# Design review: a minibinder for Rpb4

The target was DNA-directed RNA polymerase II subunit Rpb4 from Schizosaccharomyces pombe.

Target sequence: MPRAIFEEDAAQLKLGPEFENEDMLTVSEAKILIETVLAQRARETNGEIPMTDVMKKTVAYFNVFARFKTAEATYACERILGNRFHKFERAQLGTLCCEDAEEARTLIPSLANKIDDQNLQGILDELSTLRKFQD

Starting binder: GLEKLLEESLKLMKESKSKREKAVLSTIASITTVMMAAGSDDPKDIFEGLKEIFGKDNKKIFDKLEKAFN

Backbone model:
């Protein structure tokens, strides 16, 4: 399962079959992509990559905002979201992990007329449980 | 700024036929939405970091993204 989403052949920067069909990544998914690219470079140089200051800031920023810390949690998030939303809304919901429907609609205004608060809150509760359980 | 960067990354994703290119563009779009929502002290440094991570293999799209951001 984890290998199906992120292939470890970093030379081709391959994403697993499930990611090959996705239009937009969550920040947690994007963090995995960054790690894959940096690992491939390390293999090509037979060592550690020299990290510039801006690269360090960038990785640190992704580490703060990637709410799902493992590939398994990232896949579970993707399953909870499913195909219910437009690609942009899906990516924002999986990235921001809002506590309640009011916060989600404030940050993602296009949700306002697409899903009622009870159903949206149910999805957010599943994401919150996943986020807490992953620790 | 960030609004133009997001717009350009989404436009390029729609136009791209490369799954690898789309993944890089999606990374930029996703982190740009976080910077717009949560703020960042260093949005230009975050973009430059992405350019250093991905730009070697994606020079053409990063040239376009940089123009939109600036």

All structures and binding outcomes here were computed, not measured.

## Helix 2 and its neighbors

The first candidate carried Lys19Ser, replacing a helix 2 lysine that lay against target Glu20. It was flagged as probably indistinguishable from the start in predicted binding and was not kept. The serine touched target Asn21 instead, and nearby binder residues reached target Phe6 and Asn21, suggesting an even trade of peripheral contacts.

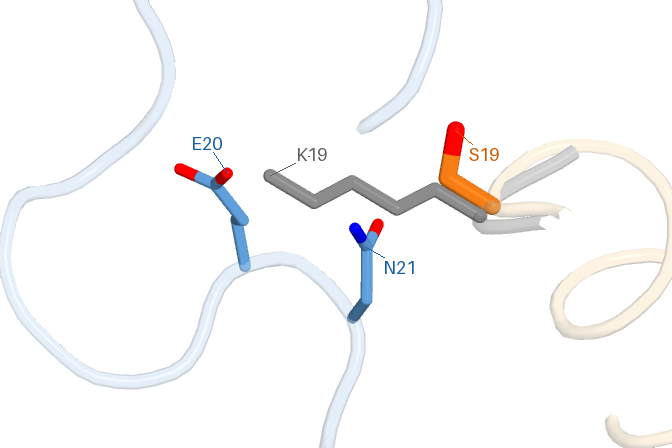
Lys19Ser, with the old side chain in gray, the new one in orange, and target Glu20 and Asn21 in blue. Only one of the repeated predictions is pictured each time, with dashes for its possible hydrogen bonds; the discussion ignores those that don't recur across predictions.

Thr33Ile/Gly49Thr changed a helix 2 threonine resting on target Phe88 and a helix 3 glycine that grazed target Val54, Met55 and Thr58. Afterward, the binder was predicted to hold far more loosely than the start, and both substitutions were dropped. No reliable pose emerged, so contacts could not explain the loss, though a side chain at position 49 may have lacked room.

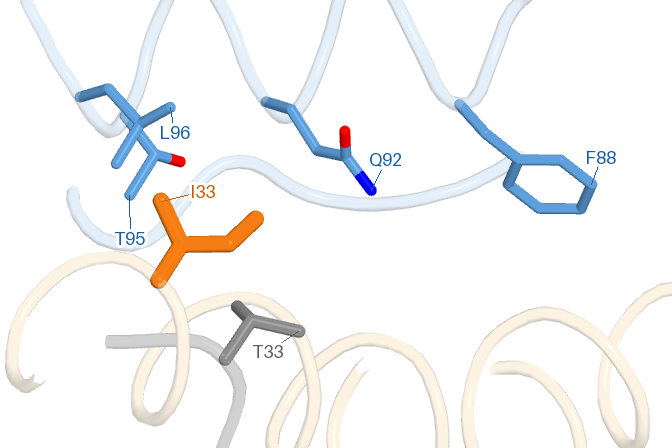
Thr33Ile beside target Phe88, Gln92, Thr95 and Leu96.

Ala29Trp/Ile31Thr altered helix 2, where the alanine scarcely reached target Met24 and the isoleucine met target Val27, Tyr61 and Phe62. The pair seemed favorable to predicted binding, and this candidate became the best design so far. Trp29 spread across target Met24, Phe88, Ala91 and Gln92, while Thr31 retained only target Phe62. Covering that largely nonpolar patch with an indole plausibly outweighed the lost packing, although neither substitution was tested alone.

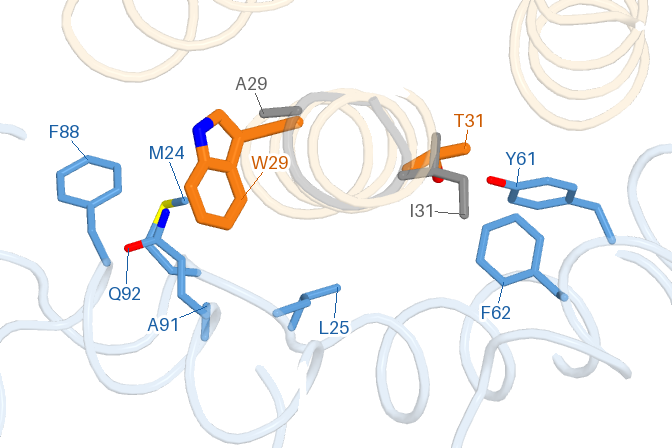
Ala29Trp/Ile31Thr among target Met24, Tyr61, Phe62, Phe88, Ala91 and Gln92.

Ser26Trp replaced a helix 2 serine that touched target Leu25 and hydrogen-bonded to its backbone. The prediction flagged it as probably far looser than the best design so far, and it was discarded. The tryptophan contacted target Phe19, Glu22, Met24 and Leu25, but the hydrogen bond vanished, and binder Leu10 and Met13 lost target Phe88 and Met24, respectively. The bulky ring likely disturbed a close fit against this loop.

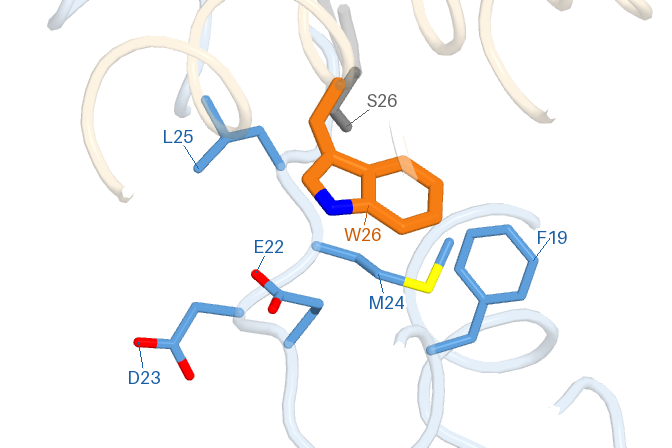
Ser26Trp beside target Phe19, Glu22, Asp23, Met24 and Leu25.

## Helix 3 and the flanking contacts

Met13Leu/Arg20Lys/Asp45Gln/Phe54Tyr spanned three helices. Binder Met13 touched target Met24, and Arg20 had no steady partner. On helix 3, Asp45 met target Val54 and formed a salt bridge with target Lys57, while Phe54 sat against target Leu33, Ile34 and Val37. With these substitutions, the binder was expected to hold more loosely, so none was retained. Leu13 and Tyr54 kept their partners, but Gln45 offered target Lys57 a hydrogen bond in place of the salt bridge, and binder Asp42 also lost its bridge to that lysine. Weaker charge pairing or a hydroxyl in a nonpolar site could have been responsible.

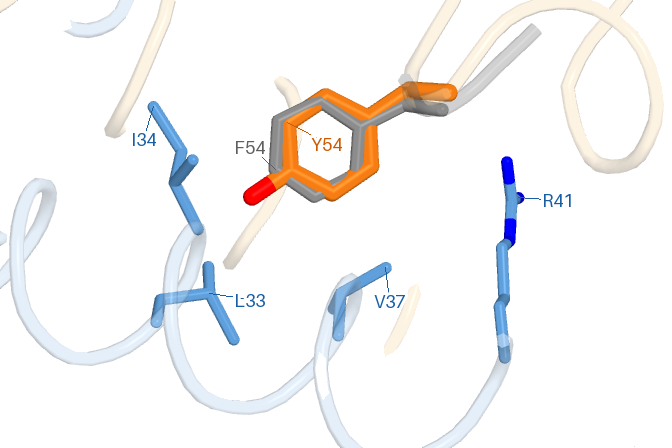
Phe54Tyr beside target Leu33, Ile34, Val37 and Arg41.

Arg20Asn/Ala23Leu/Glu52Met/Ile53Asp changed the unengaged Arg20 and an alanine that skimmed target Leu25 and Leu33. It also replaced helix 3 residues Glu52 and Ile53, which touched target Met55 and hydrogen-bonded through their backbones to target Arg41; Ile53 reached target Val37 too. The set appeared highly unfavorable to computed binding and was rejected. The binder could not be placed with confidence. Putting a carboxylate where isoleucine had met nonpolar side chains was one possible cause.

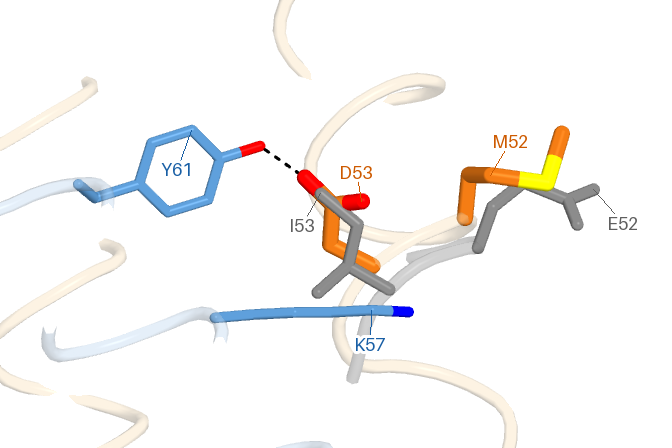
Glu52Met/Ile53Asp, with the old binder laid onto the new pose and target Lys57 and Tyr61 drawn.

## The length of helix 2

Lys14Asn/Ser30Ile/Thr31Ile/Asp42Glu came next. Lys14 on helix 1 had no stable contact, Ser30 met target Val27 and hydrogen-bonded to the target Leu25 backbone, Thr31 touched target Phe62, and loop residue Asp42 paired with target Lys57. The candidate was flagged as probably slightly tighter in the prediction and became the best design so far. Ile30 exchanged the hydrogen bond for wider packing across target Thr26, Val27, Ala91 and Thr95. The restored Ile31 regained target Tyr61, Asn14 reached target Glu18, and Glu42 preserved the salt bridge. Extra nonpolar burial may have helped, but no single substitution could be credited.

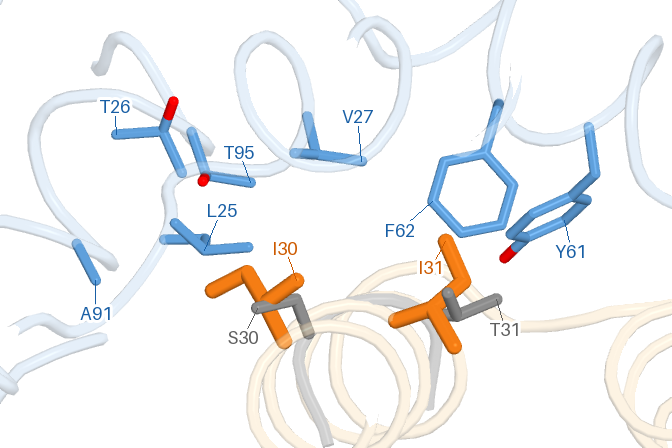
Ser30Ile/Thr31Ile among target Thr26, Val27, Tyr61, Phe62, Ala91 and Thr95.

Ala23Arg lengthened the small side chain near target Leu25 and Leu33. After this substitution, the modelled binder held slightly more tightly, and the arginine was carried forward. It lay against target Leu15 and hydrogen-bonded to the backbones of target Leu13 and Phe19, while binder Lys19 bonded to that of target Glu20. The benefit probably came from reaching surface that alanine could not.

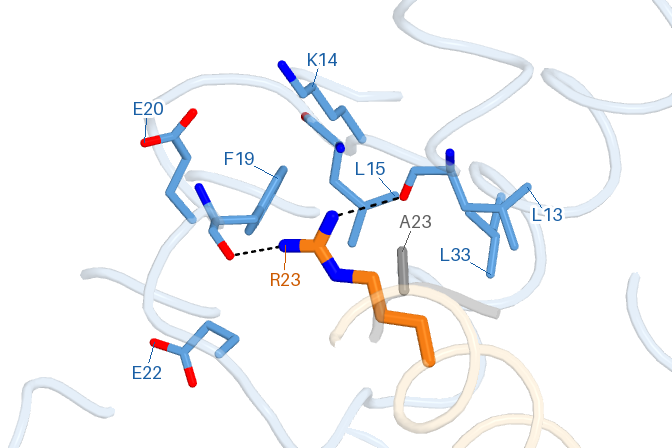
Ala23Arg near target Leu13, Leu15, Phe19 and Glu20.

Thr27Leu replaced a threonine contacting target Ala30 and Phe62. Placed in the best design so far, it seemed inconsequential for predicted binding and was left out. Leucine kept those partners and added target Ile34, suggesting that the site tolerated more nonpolar bulk without rewarding it.

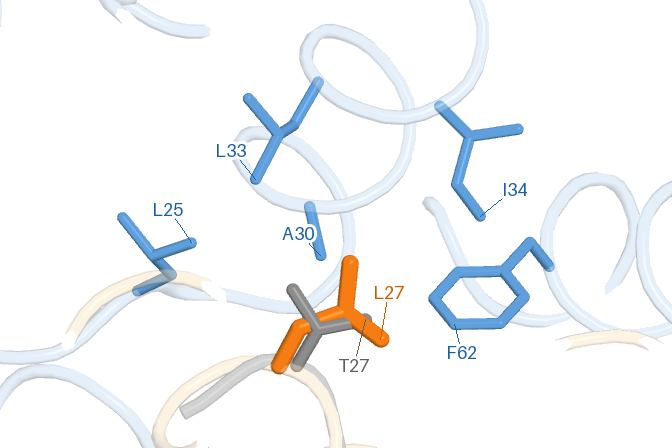
Thr27Leu among target Leu25, Ala30, Leu33, Ile34 and Phe62.

Trp29Ser/Val34Leu/Met35Trp/Phe54Gly altered four hydrophobic residues. Trp29 covered target Met24, Phe88 and Gln92; Val34 met target Tyr61 and Phe65; Met35 touched target Tyr61; and Phe54 lay on target Leu33, Ile34 and Val37. The calculation flagged this candidate as probably far looser, and it was set aside. Ser29 and Gly54 made only glancing contacts. Leu34 added target Val27 and Thr95, and Trp35 hydrogen-bonded to target Tyr61, but these gains apparently could not offset removing the aromatic rings at 29 and 54. Individual effects remained unresolved.

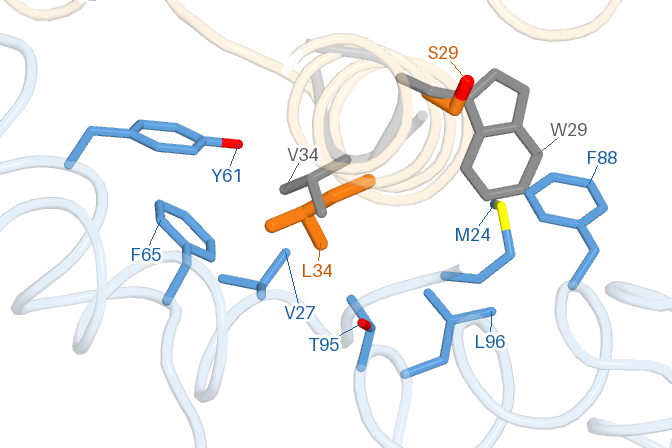
Trp29Ser/Val34Leu among target Met24, Val27, Tyr61, Phe65, Phe88 and Thr95.

Lys22His changed a lysine that only brushed target Asp23. The resulting binder was predicted to hold about as tightly as the best design so far, so lysine stayed. Histidine contacted and hydrogen-bonded to target Asp23, but binder Lys19 and Arg23 lost their bonds to the target backbone. Different polar arrangements along this loop appeared interchangeable.

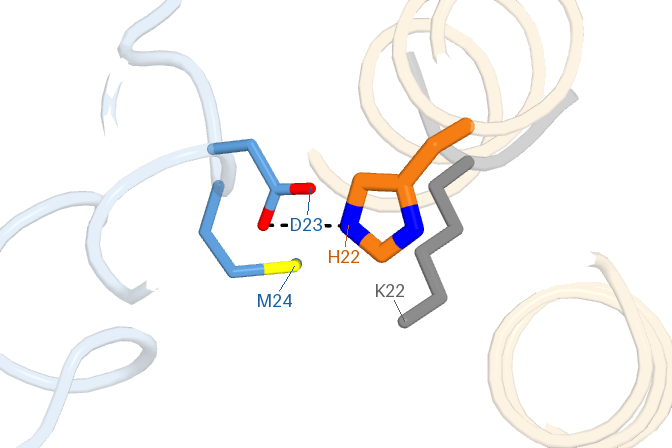
Lys22His beside target Asp23 and Met24.

Ile31Leu/Lys67Glu replaced the isoleucine against target Tyr61 and Phe62, along with a helix 4 lysine that had no lasting target contact. The pair appeared unfavorable to predicted binding and was not adopted. Leu31 kept the same partners, so local contacts did not explain the decline. Farther away, binder Lys19 and Arg23 lost their bonds to the target backbone, while Arg20 engaged target Glu7. Position 31 may prefer a beta-branched side chain, as isoleucine and threonine both are, but the charge reversal could also have mattered.

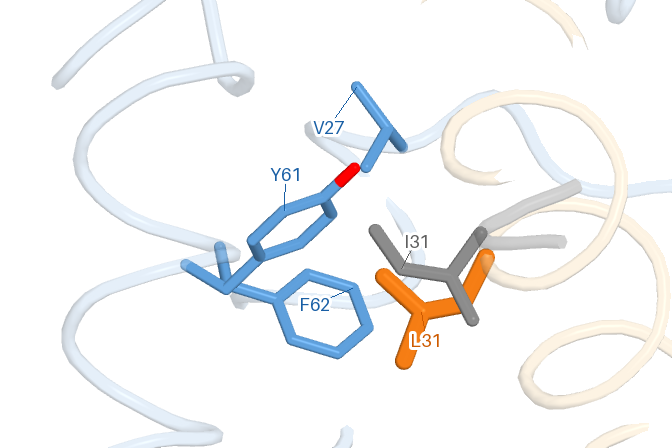
Ile31Leu beside target Val27, Tyr61 and Phe62.

## The target helices around Val37 and Thr58

Ile46Leu/Glu52Asp modified helix 3, where Ile46 contacted target Lys57, Thr58 and Tyr61, and Glu52 engaged target Arg41 and Met55. It was flagged as probably indistinguishable from the best design so far in computed binding and was not kept. Leu46 lost target Lys57, Asp52 gained a hydrogen bond to target Thr52, and their backbone bonds to target Thr58 and Arg41 survived. Preserving the chemical character of each side chain was apparently enough.

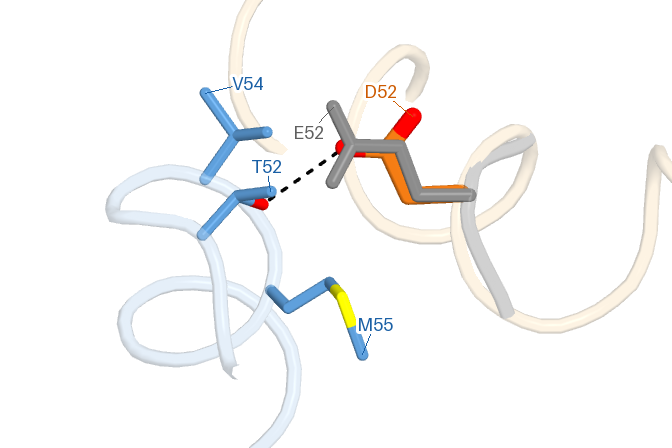
Glu52Asp near target Thr52, Val54 and Met55.

Met35Tyr/Ile53Tyr replaced the helix 2 methionine on target Tyr61 and the helix 3 isoleucine against target Val37 and Met55. Afterward, the binder was expected to hold far more loosely, and the pair was dropped. No dependable pose was available to interpret. Tyrosine may have been too large at position 53, although a cost at position 35 could not be excluded.

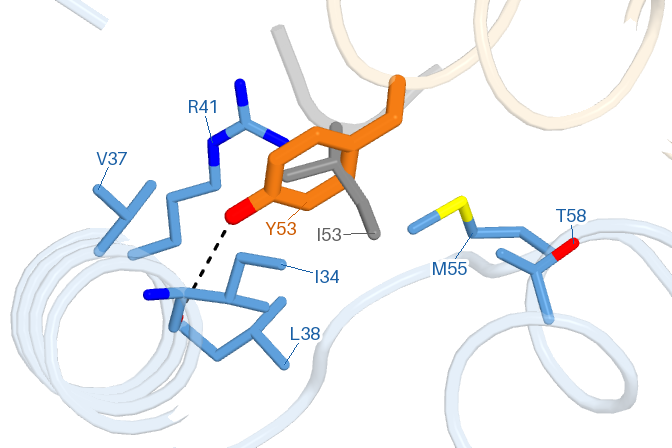
Ile53Tyr among target Ile34, Val37, Leu38, Arg41, Met55 and Thr58.

Arg23Leu/Val24Tyr changed the helix 2 arginine engaging target Leu13, Leu15 and Phe19, and a valine in marginal contact with target Leu13. Together they seemed inconsequential for predicted binding, and neither was retained. Leu23 settled against target Leu25, and Tyr24 against target Leu33 and Val37. New hydrophobic packing plausibly compensated for the arginine's lost loop contacts.

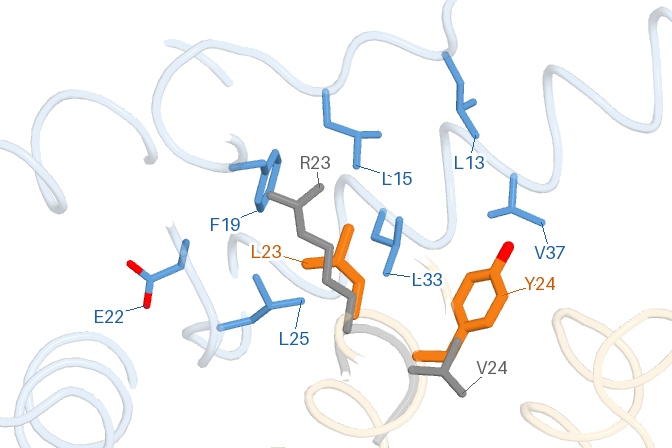
Arg23Leu/Val24Tyr among target Leu13, Leu15, Phe19, Leu25, Leu33 and Val37.

## The interface as a whole

The best design overall carried Lys14Asn/Ala23Arg/Ala29Trp/Ser30Ile/Asp42Glu, with position 31 back at isoleucine. It had a confidently modelled interface and was predicted to bind far better than the start.

Final binder: GLEKLLEESLKLMNESKSKREKRVLSTIWIITTVMMAAGSDEPKDIFEGLKEIFGKDNKKIFDKLEKAFN

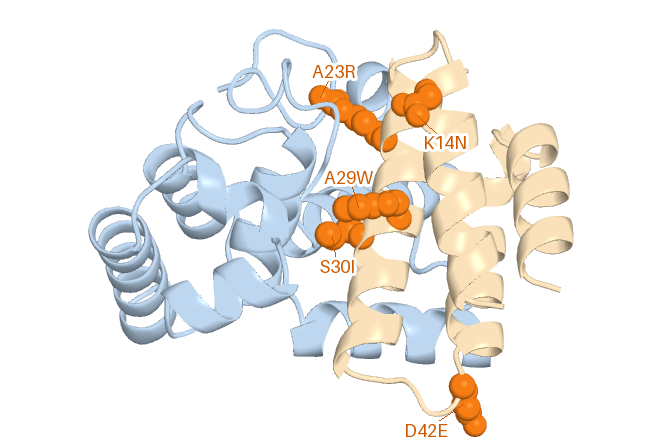
The final complex, with the target in pale blue, the binder in pale orange, and side chains that differ from the start as orange spheres.

The predictions favored a hydrophobic face across binder helices 2 and 3. On helix 2, that meant a large aromatic at 29 over target Met24 and Phe88, isoleucine at 30 near target Val27, and beta-branched residues at 31 and 34 against target Tyr61, Phe62 and Phe65. On helix 3, it meant aliphatic residues at 46 and 50 near target Thr58, with isoleucine at 53 and phenylalanine at 54 around target Val37.

At the edges, they favored a small hydrogen-bonding residue at 26, acidic residues at 42 and 45 beside target Lys57, and either arginine at 23 or leucine there paired with tyrosine at 24. The clearest thing to avoid was tryptophan's bulk at 26. On evidence from combined substitutions only, the predictions also argued against charge or a large ring at 53, large rings at 35, removal of the aromatics at 29 and 54, leucine at 31, and Thr33Ile/Gly49Thr.